Designing an antibody Fv against a Lachnospiraceae cupin

This site on a Lachnospiraceae cupin posed a mixed chemical problem. Its strands offered aromatic and aliphatic side chains interspersed with lysines, while its loops carried both positive and negative charges. A binder had to cover the greasy patches while giving nearby polar groups a partner or access to water.

Target sequence: MKKYSWDGKKGFGVFEESGQWRIAHHVYEETVNGMAAAGTWGIHRDSDEVFVLIRGSAALAVKGAEEDGRMSVFQLEKKQIYMVEAGEPHILILKEDTEVLVIENRNMDNSVKFAAQPEEKEKIETFMKGDIVA

Starting Fv: VH: EVQLQQPGPVLVKPGASVRMSCKASGYTSTDLRINWVKQSHGKSLEWIGIITDGKPKAKYNQKFKGKATLTVDTSSSTAYMELNSLTSEDSAVYYCTRWTWDAESDERKVYWGQGTSVTVSS VL: DVVLTQTPLSLPVNIGDQASISCKSTKSLLYIGFLNFLDWYLQKPGQSPQLLIYLASNRKSGVPDRFSGSGSGTDFTLKISRVEAEDLGVYYCFQDLYDYTFGSGTKLEIK

The two are predicted to dock like this:
């Protein structure tokens, strides 16, 4: 049995790799996972990515893999598990004092990033400024 | 810095097998994901397959099923390709390569070995 | 079964000329409405291929801005606005949406 604790290190970090998967985390850092970094979609082509809100407030933006690529933005809720599927574009946005657990494949090499359109970025900004409690 | 090291030229006889290595260094991860590519003289590049330490471990271009066998030794960070039943059509340069998205530069990066030249002659 | 067909197969140019290379795919490389999984490589004599353009139009850092990529779906173009001596070699398009496929190649050479 192994136990891992948050040590206050900001940004993205890995707690442990185990077999083909890893336990990782996001801790708020404005330029890494805050609103300032919310201009770039990420895709992991070979891995699902699981997010669990531990404390604070975070949003998850996703787009469909369909041709029209419809965008949605969700508030992460405690006691909920969110899985972004392989091939699904996403952006995770943390507010201050926020910690999110991440579970994903150990190897993330087959990933791609691309710029969000101005309209998409504005939608995320508007969502983050509003009351994101449902 | 990621580097892929391949052995120098080899000369082999028809009907034999050859096994070549691709040693990876400079990785920040303990896993391997290595593609193999064939280039015959005067011809285009052909993808042979990919080897990982995941599941499935290997995926092959249908053209190379039965010809190529891909393996990996994670303890030595080395990928291997074996070509069997060699003919003159197997004479080529064989590259190992890794394609990734680099987090620091936020762009696609591709790392190539220098290639192993295989010559099949009687 | 994706086939990438490049035209021309040989492209003789003078230094300073504009060059244009076409790549056509038998299947659409368009993913999620606007993302095209098509890269361009240059292989100089005696060297491994080097990445120039990824996702149809994104120039890799360190690649001169005289290189540009365009196109979508099944039809793609690489342009070199003013050819220099170091641009000579064989150009390949490449797709990784449906396994991995290289194009037929285009040799850029001096007239």
């Amino acid at each position: 049995m192994k136990k891992y604790s948050w040590d206050g290190k900001k940004g993205f970090g890995v707690f442990e790799e185990s077999g083909q998967w890893r336990i990782a985390h996001h801790v708020y850092e404005e330029t890494v996972n805050g609103m300032a970094a919310a201009g770039t979609w990420g895709i992991h082509r070979d891995s699902d990515e699981v997010f669990v809100l531990i404390r604070g407030s975070a949003a998850l933006a996703v787009k469909g893999a369909e041709e029209d690529g419809r965008m949605s933005v969700f508030q992460l809720e405690k006691k909920q598990i969110y899985m972004v599927e392989a091939g699904e574009p996403h952006i995770l946005i943390l507010k201050e004092d926020t910690e999110v657990l991440v579970i994903e494949n150990r190897n993330m090499d087959n990933s791609v990033k691309f710029a969000a359109q101005p309209e998409e970025k504005e939608k995320i900004e508007t969502f983050m400024k509003g009351d994101i409690v449902a | 810095e990621v580097q892929l090291q391949q052995p120098g030229p080899v000369l082999v006889k028809p009907g034999a097998s050859v096994r070549m290595s691709c040693k990876a260094s400079g990785y920040t991860s303990t896993d391997l994901r290595i593609n193999w590519v064939k280039q015959s003289h005067g011809k285009s590049l052909e993808w042979i397959g990919i080897i990982t330490d995941g599941k499935p471990k290997a995926k092959y271009n249908q053209k190379f099923k039965g010809k190529a066998t891909l393996t990996v030794d994670t303890s030595s960070s080395t990928a291997y390709m074996e070509l069997n039943s060699l003919t003159s059509e197997d004479s080529a340069v064989y590259y190992c390569t890794r394609w990734t998205w680099d987090a620091e530069s936020d762009e696609r990066k591709v790392y190539w070995g220098q290639g192993t030249s295989v010559t099949v002659s009687s | 079964d994706v086939v990438l067909t490049q035209t021309p197969l040989s492209l003789p140019v003078n230094i300073g000329d504009q060059a244009s290379i076409s790549c056509k795919s038998t299947k659409s490389l368009l993913y999620i409405g606007f993302l095209n999984f098509l890269d361009w490589y240059l292989q100089k004599p005696g060297q491994s291929p080097q990445l120039l353009i990824y996702l149809a139009s994104n120039r890799k850092s360190g690649v001169p801005d005289r290189f540009s990529g365009s196109g979508s779906g099944t039809d793609f173009t690489l342009k070199i606005s003013r050819v220099e001596a170091e641009d000579l070699g064989v150009y390949y398009c490449f797709q990784d949406l449906y396994d991995y496929t290289f194009g037929s190649g285009t040799k850029l050479e001096i007239k």

All structures and binding effects here came from a prediction model, not from laboratory measurements. H: and L: mark the binder's heavy and light chains, and unprefixed residues belong to the target. Numbering is sequential along each chain rather than by an antibody scheme. Each design was compared with the parent sequence, meaning the best one up to that point.

1. The first substitution was L:isoleucine 32 to phenylalanine, in CDR-L1, where the isoleucine lay against Ala65, Pro89 and Phe114. Next to the parent sequence, the variant was predicted to bind about equally well, and it was not kept. The ring reached Lys63 and Gly64 but left Phe114, which suggested an even trade.

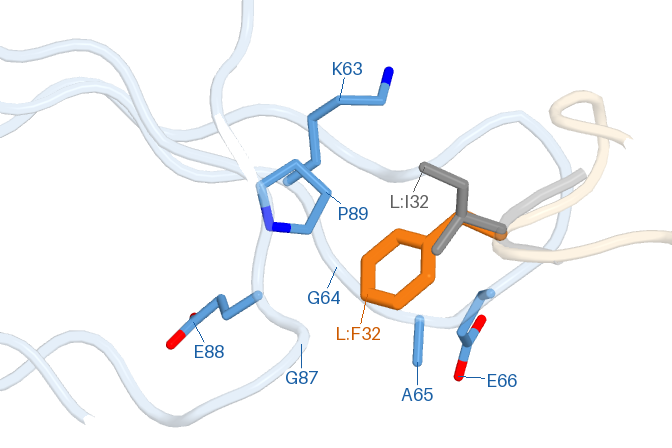
L:isoleucine 32 to phenylalanine near Lys63, Ala65 and Pro89, with the old side chain gray, the new one orange and target residues blue. These views use one predicted model apiece and draw its polar contacts as dashes; the text goes by what most predictions agree on, which may be fewer bonds.

2. This design paired H:tryptophan 101 to tyrosine, in CDR-H3, with L:tyrosine 31 to isoleucine, in CDR-L1. The tryptophan covered Ser111, Val112 and Lys113 and shared a backbone-to-backbone hydrogen bond with Asp109, while L:Tyr31 hydrogen-bonded to the Gly87 backbone. The variant was a weaker predicted binder and was dropped. It could not be placed reliably on the target, so the smaller ring and the missing light-chain hydroxyl were only candidate causes.

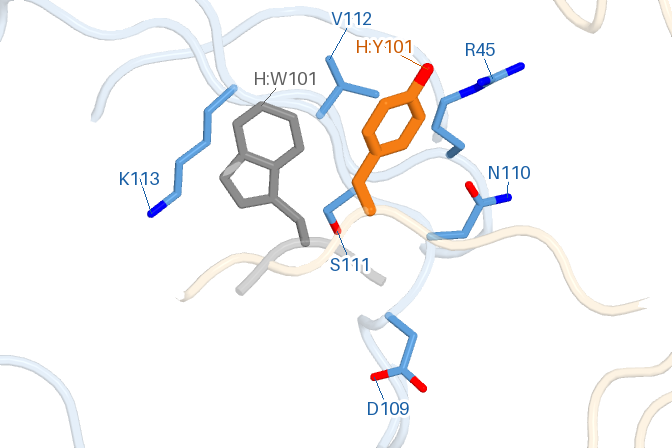
H:tryptophan 101 to tyrosine beside Asp109, Ser111, Val112 and Lys113.

3. H:threonine 100 to arginine, in CDR-H3, came with L:isoleucine 32 to tyrosine. The threonine touched and hydrogen-bonded to Asp109, and the isoleucine met Ala65, Pro89 and Phe114. Predicted binding moved upward, and both substitutions were carried forward. L:Tyr32 spread over Lys63, Gly64, Ala65, Glu88 and Pro89, and H:Arg100 rested against Asp109 without a salt bridge. Broader coverage or a positive charge near that acid may have helped, though neither was isolated. The gain came despite H:Arg108 nearing the like-charged Arg45 and H:Asp106 losing its salt bridge to Lys113.

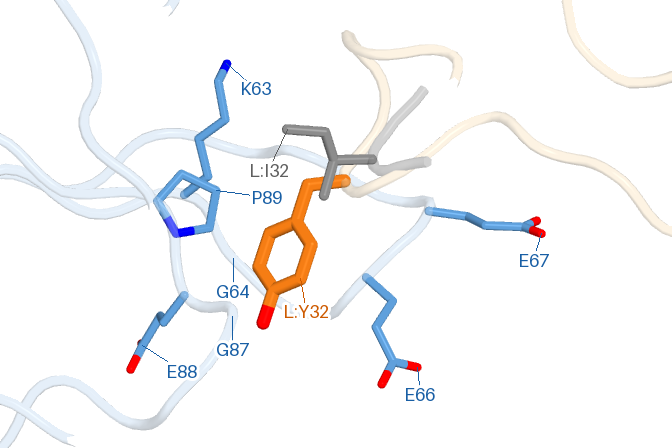
L:isoleucine 32 to tyrosine with Lys63, Gly64, Glu88 and Pro89.

4. Next came H:tryptophan 101 to serine and L:tyrosine 31 to asparagine. The tryptophan still held Asp109 and Ser111 through Lys113, while the tyrosine touched Ile43 and bonded to the Gly87 backbone. Given these substitutions, the model expected diminished binding, and the parent sequence stayed. No dependable arrangement emerged, but small polar side chains plausibly could not replace the surface of the rings.

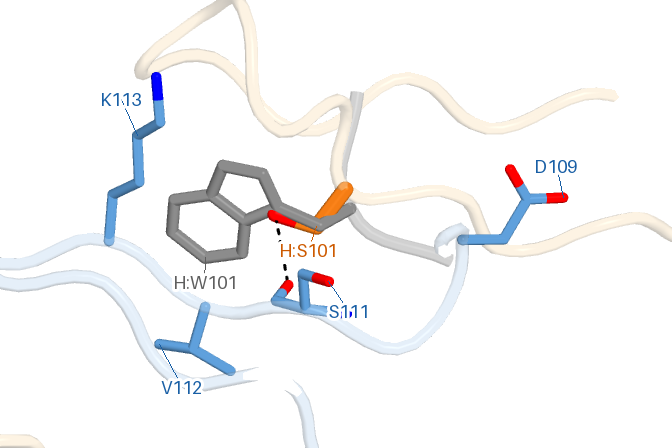
H:tryptophan 101 to serine near Asp109, Ser111, Val112 and Lys113.

5. H:glycine 54 to asparagine altered a CDR-H2 residue that only grazed Gln20. The variant was predicted to bind about as well as the parent sequence and was not adopted. The asparagine merely brushed Gln20 and Asn107, probably too lightly to matter.

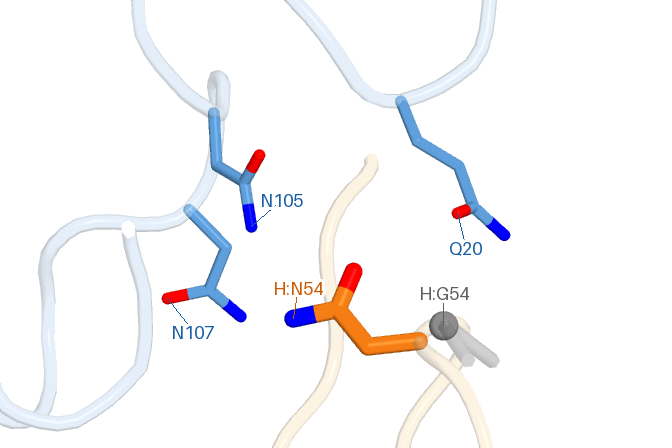
H:glycine 54 to asparagine with Gln20, Asn105 and Asn107.

6. L:tyrosine 31 to glutamate and L:tyrosine 32 to leucine replaced adjacent rings, the first on Ile43 and Gly87, the second on Lys63 through Ala65, Glu88 and Pro89. This variant was a far weaker binder in the prediction and was discarded. Its geometry was too uncertain to interpret. One possibility was that glutamate, unable to donate a hydrogen bond to Gly87, also paid for placing a charge beside Ile43.

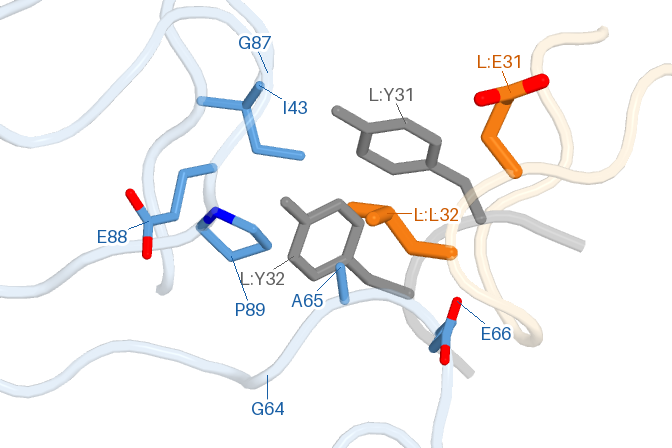
L:tyrosine 31 to glutamate and L:tyrosine 32 to leucine near Ile43, Ala65, Gly87 and Pro89.

7. L:leucine 35 to valine shortened a CDR-L1 side chain that leaned on Phe114. Computed binding went up, and the valine joined the parent sequence. It kept the Phe114 contact, while L:Leu55 now reached that ring too and H:Asp106 regained its salt bridge to Lys113. As the only substitution, it earned the credit, perhaps because a more compact hydrophobe let neighboring loops settle closer.

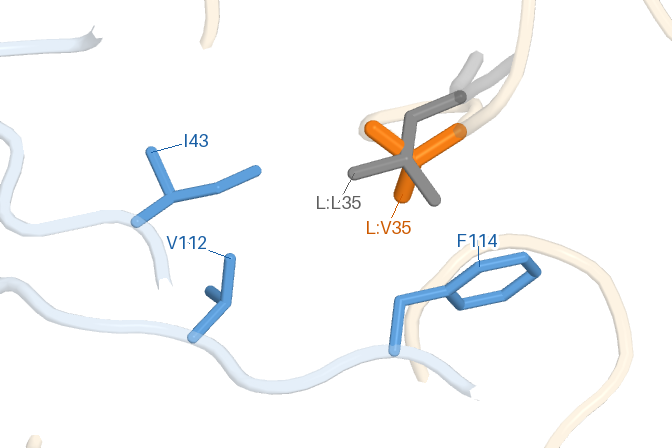
L:leucine 35 to valine beside Ile43, Val112 and Phe114.

8. H:aspartate 53 to glutamate, in CDR-H2, accompanied H:alanine 103 to phenylalanine, in CDR-H3. The aspartate's backbone hydrogen-bonded to Gln20, and the alanine had no lasting contact. The model expected improved binding, and both were retained. H:Phe103 nestled against His44, Met108, Ser111 and Lys113, H:Asp106 added packing against Lys113, and H:Glu53 made no persistent contact. A ring covering additional surface seemed the likelier cause, although the two were not tested separately.

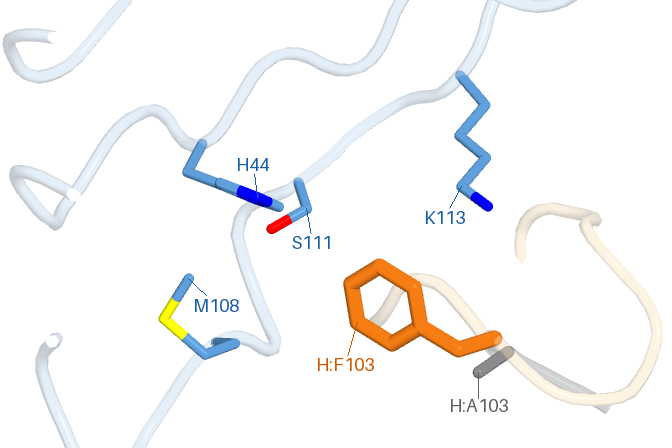
H:alanine 103 to phenylalanine among His44, Met108, Ser111 and Lys113.

9. This design combined H:arginine 33 to asparagine, in CDR-H1, with L:tyrosine 32 to arginine. H:Arg33 formed a salt bridge with Asp46 and touched Asn110, and the tyrosine covered Lys63 through Ala65 and Pro89. Against the parent sequence, the variant was predicted to bind worse, and it was set aside. H:Asn33 only skimmed Asn107 and Asp109, while L:Arg32 touched Ala65 and bonded to the Gly87 backbone. L:Phe34 also left Trp41 and Ile43, and L:Leu55 left Phe114. The lost ion pair, the thinner packing or both could have been responsible.

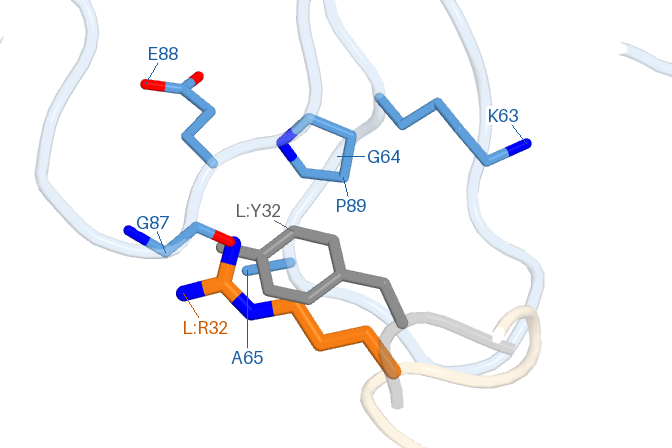
L:tyrosine 32 to arginine near Lys63, Ala65, Gly87 and Pro89.

10. H:aspartate 31 to threonine changed a CDR-H1 residue that formed a salt bridge with Arg106 and bonded through its backbone to Asn107. The variant was essentially no different in predicted binding and was not kept. Threonine still touched Arg106 and added a hydrogen bond to Asn107, possibly offsetting the lost charge pair. Elsewhere, Arg45 lost its salt bridge with L:Asp96 and gained a bond to the L:Leu97 backbone.

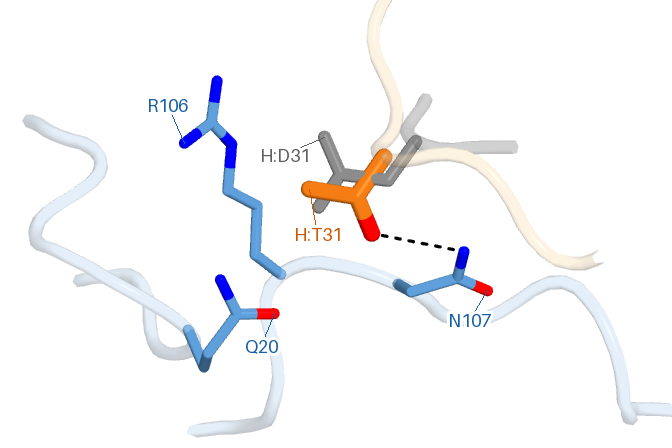
H:aspartate 31 to threonine with Gln20, Arg106 and Asn107.

11. H:arginine 100 to tyrosine was paired with L:phenylalanine 34 to glutamine, in CDR-L1. The arginine lay against Asp109, and the phenylalanine against Trp41, Ile43, Lys63, Pro89 and Phe114. Modelled binding moved in neither direction, so the parent sequence stood. H:Tyr100 still met Asp109, hinting that charge was not essential there. L:Gln34 hydrogen-bonded to Lys63 and Glu120 and touched Phe114 and Gln117, which may have balanced lost packing, including that of L:Leu55 on Phe114.

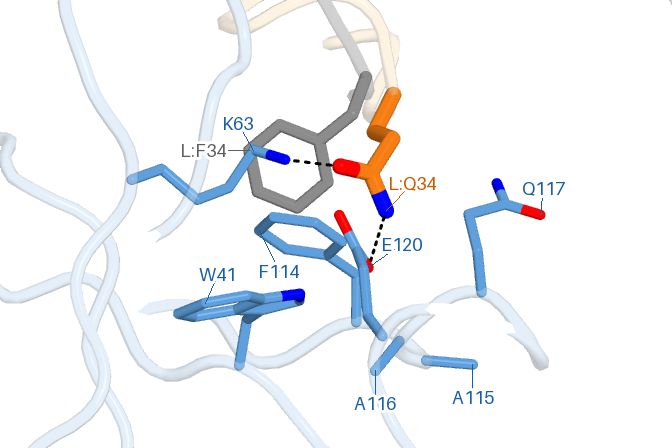
L:phenylalanine 34 to glutamine near Lys63, Phe114, Gln117 and Glu120.

12. H:threonine 30 to asparagine affected a CDR-H1 residue in glancing contact with Arg106. Given this substitution, the model expected roughly unaltered binding, and it was left out. The asparagine found no stable partner, consistent with a peripheral position.

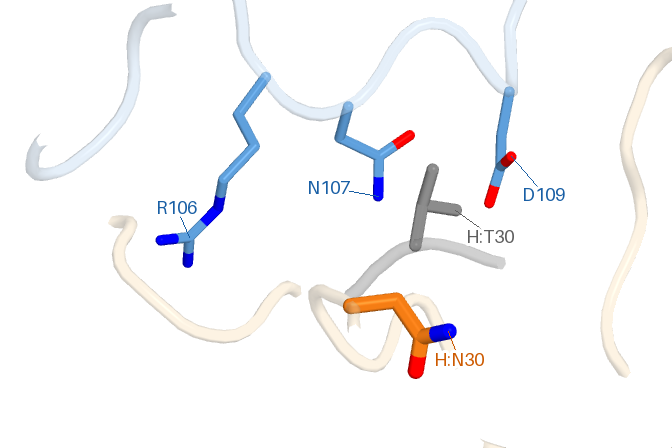
H:threonine 30 to asparagine with Arg106, Asn107 and Asp109.

13. H:glycine 54 to asparagine returned alongside H:lysine 55 to asparagine. The original CDR-H2 residues lightly brushed Gln20 and Asp46, respectively. The variant was computed to bind about as well as the parent sequence, which stayed. H:Asn54 now lay against Gln20 and bonded to it through its own backbone, while H:Asn55 grazed it. Such a bond may have offered little over one with water.

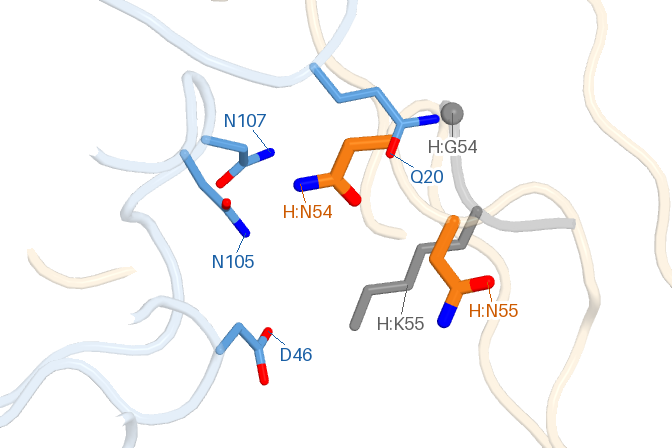
H:glycine 54 and H:lysine 55, each to asparagine, near Gln20, Asp46 and Asn107.

14. H:aspartate 31 to serine came with H:lysine 55 to histidine. The aspartate engaged Arg106 and Asn107, whereas the lysine scarcely reached Asp46. Predicted binding was about the same, and neither was kept. H:Ser31 added a hydrogen bond to Asn107, H:His55 met Gln20, H:Arg33 and H:Thr52 reached Asn107, and H:Glu53 took over the salt bridge to Arg106. Losses apparently cancelled these gains: H:Phe103 left Met108, H:Asp106 packed less against Lys113, and L:Asp96 lost its salt bridge to Arg45.

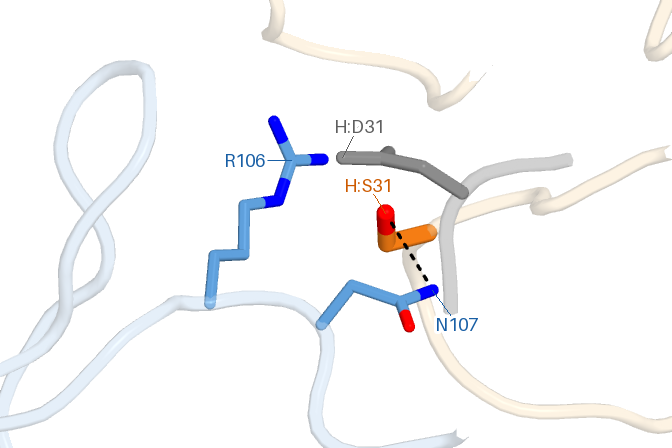
H:aspartate 31 to serine beside Arg106 and Asn107.

15. H:aspartate 106 to alanine, in CDR-H3, was combined with L:tyrosine 32 to phenylalanine. The aspartate formed a salt bridge with Lys113, and the tyrosine covered Lys63 through Ala65 and Pro89. The predicted direction for binding was downward, and the design was dropped. L:Phe32 preserved the tyrosine's contacts while H:Ala106 held none. That pointed to the lost salt bridge, without excluding a role for the hydroxyl.

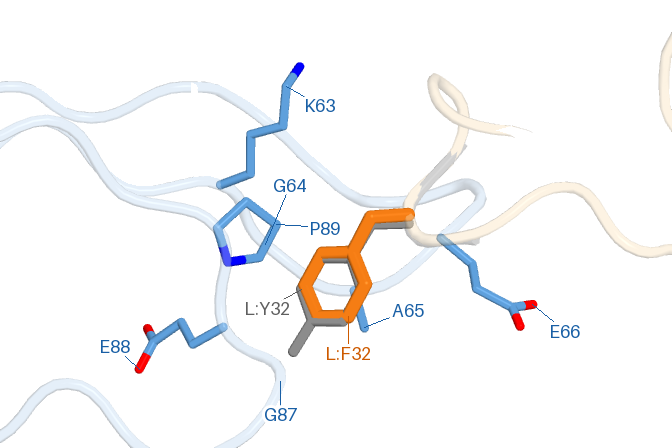
L:tyrosine 32 to phenylalanine near Lys63, Gly64, Ala65 and Pro89.

16. L:tyrosine 32 to leucine and L:phenylalanine 34 to leucine replaced rings that together covered Trp41, Ile43, Lys63 through Ala65, Pro89 and Phe114. The model expected little change in binding, and the parent sequence remained. The leucines kept Lys63, Ala65, Pro89 and Phe114 between them, which apparently sufficed even though L:Leu55 left Phe114. This tolerance of L:Leu32 made L:Glu31 the likelier culprit in design 6.

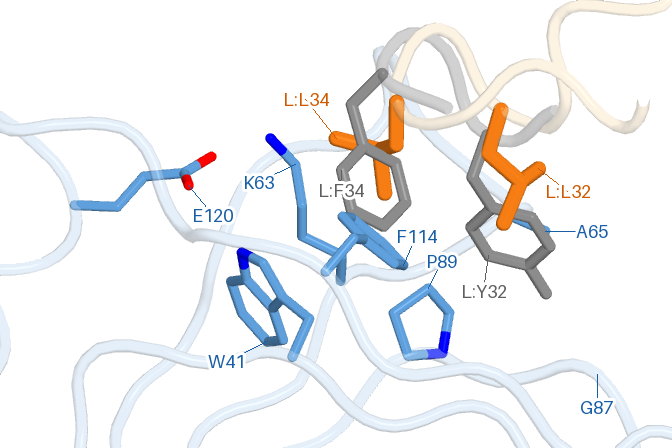
L:tyrosine 32 and L:phenylalanine 34, each to leucine, with Lys63, Ala65, Pro89 and Phe114.

17. L:phenylalanine 34 to glutamate accompanied L:asparagine 58 to isoleucine, in CDR-L2. The ring sat among Trp41, Ile43, Lys63, Pro89 and Phe114, and the asparagine just reached Phe114. Next to the parent sequence, the variant was predicted to bind equally well, and it was not adopted. L:Glu34 still touched Phe114 and formed a salt bridge with Lys63, perhaps compensating for its closeness to Glu120 and for L:Leu55 leaving Phe114. L:Ile58 made no consistent contact.

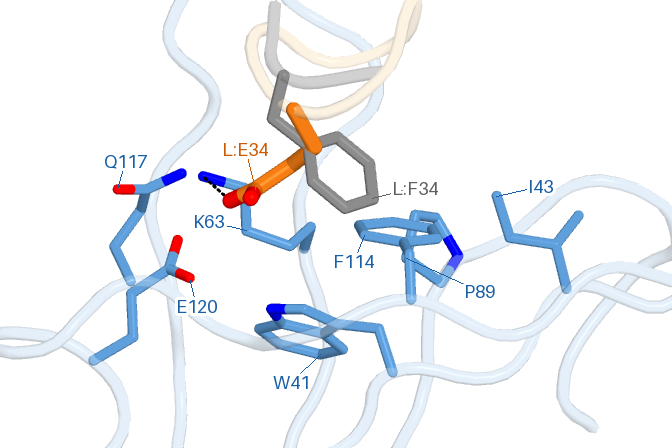
L:phenylalanine 34 to glutamate near Trp41, Lys63, Phe114 and Glu120.

Design 8 was the best overall, with a confidently modelled interface and far better predicted binding than the start. It carried H:Glu53, H:Arg100, H:Phe103, L:Tyr32 and L:Val35.

Final Fv: VH: EVQLQQPGPVLVKPGASVRMSCKASGYTSTDLRINWVKQSHGKSLEWIGIITEGKPKAKYNQKFKGKATLTVDTSSSTAYMELNSLTSEDSAVYYCTRWRWDFESDERKVYWGQGTSVTVSS VL: DVVLTQTPLSLPVNIGDQASISCKSTKSLLYYGFVNFLDWYLQKPGQSPQLLIYLASNRKSGVPDRFSGSGSGTDFTLKISRVEAEDLGVYYCFQDLYDYTFGSGTKLEIK

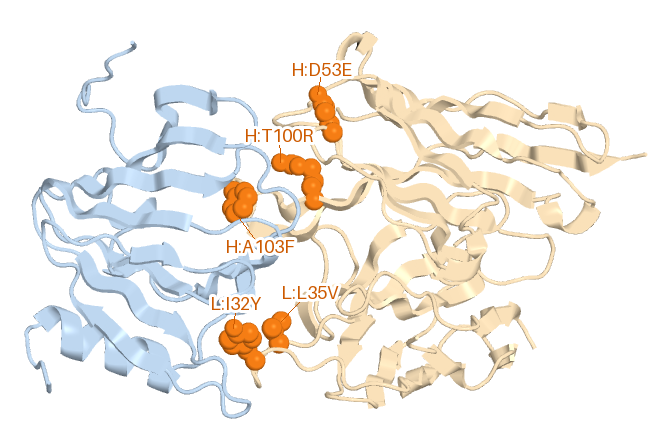
The final complex, with the target pale blue, the binder pale orange and side chains that differ from the start as orange spheres.

For this target, the predictions favored aromatic anchors supported by matched charges. The rings were H:Trp101 along Ser111 through Lys113, H:Phe103 against His44 and Met108, and L:Tyr31 bonding to the Gly87 backbone, with the compact L:Val35 beside Phe114. The charge pairs were H:Arg33 with Asp46 and H:Asp106 with Lys113. H:Arg98 and L:Asp96 also paired with Asp109 and Arg45, respectively, but were never substituted.

The model allowed more freedom elsewhere. L:Tyr32 could give way to leucine, L:Phe34 to leucine or a polar partner for Lys63, H:Arg100 to tyrosine, and H:Asp31 to small hydroxyl side chains. Substitutions at H:Thr30, H:Gly54 and H:Lys55 made little difference. The predictions disfavored designs that shrank H:Trp101, removed the H:Arg33 or H:Asp106 salt bridges, or replaced L:Tyr31, especially with an acid, though each of those warnings rested on paired substitutions.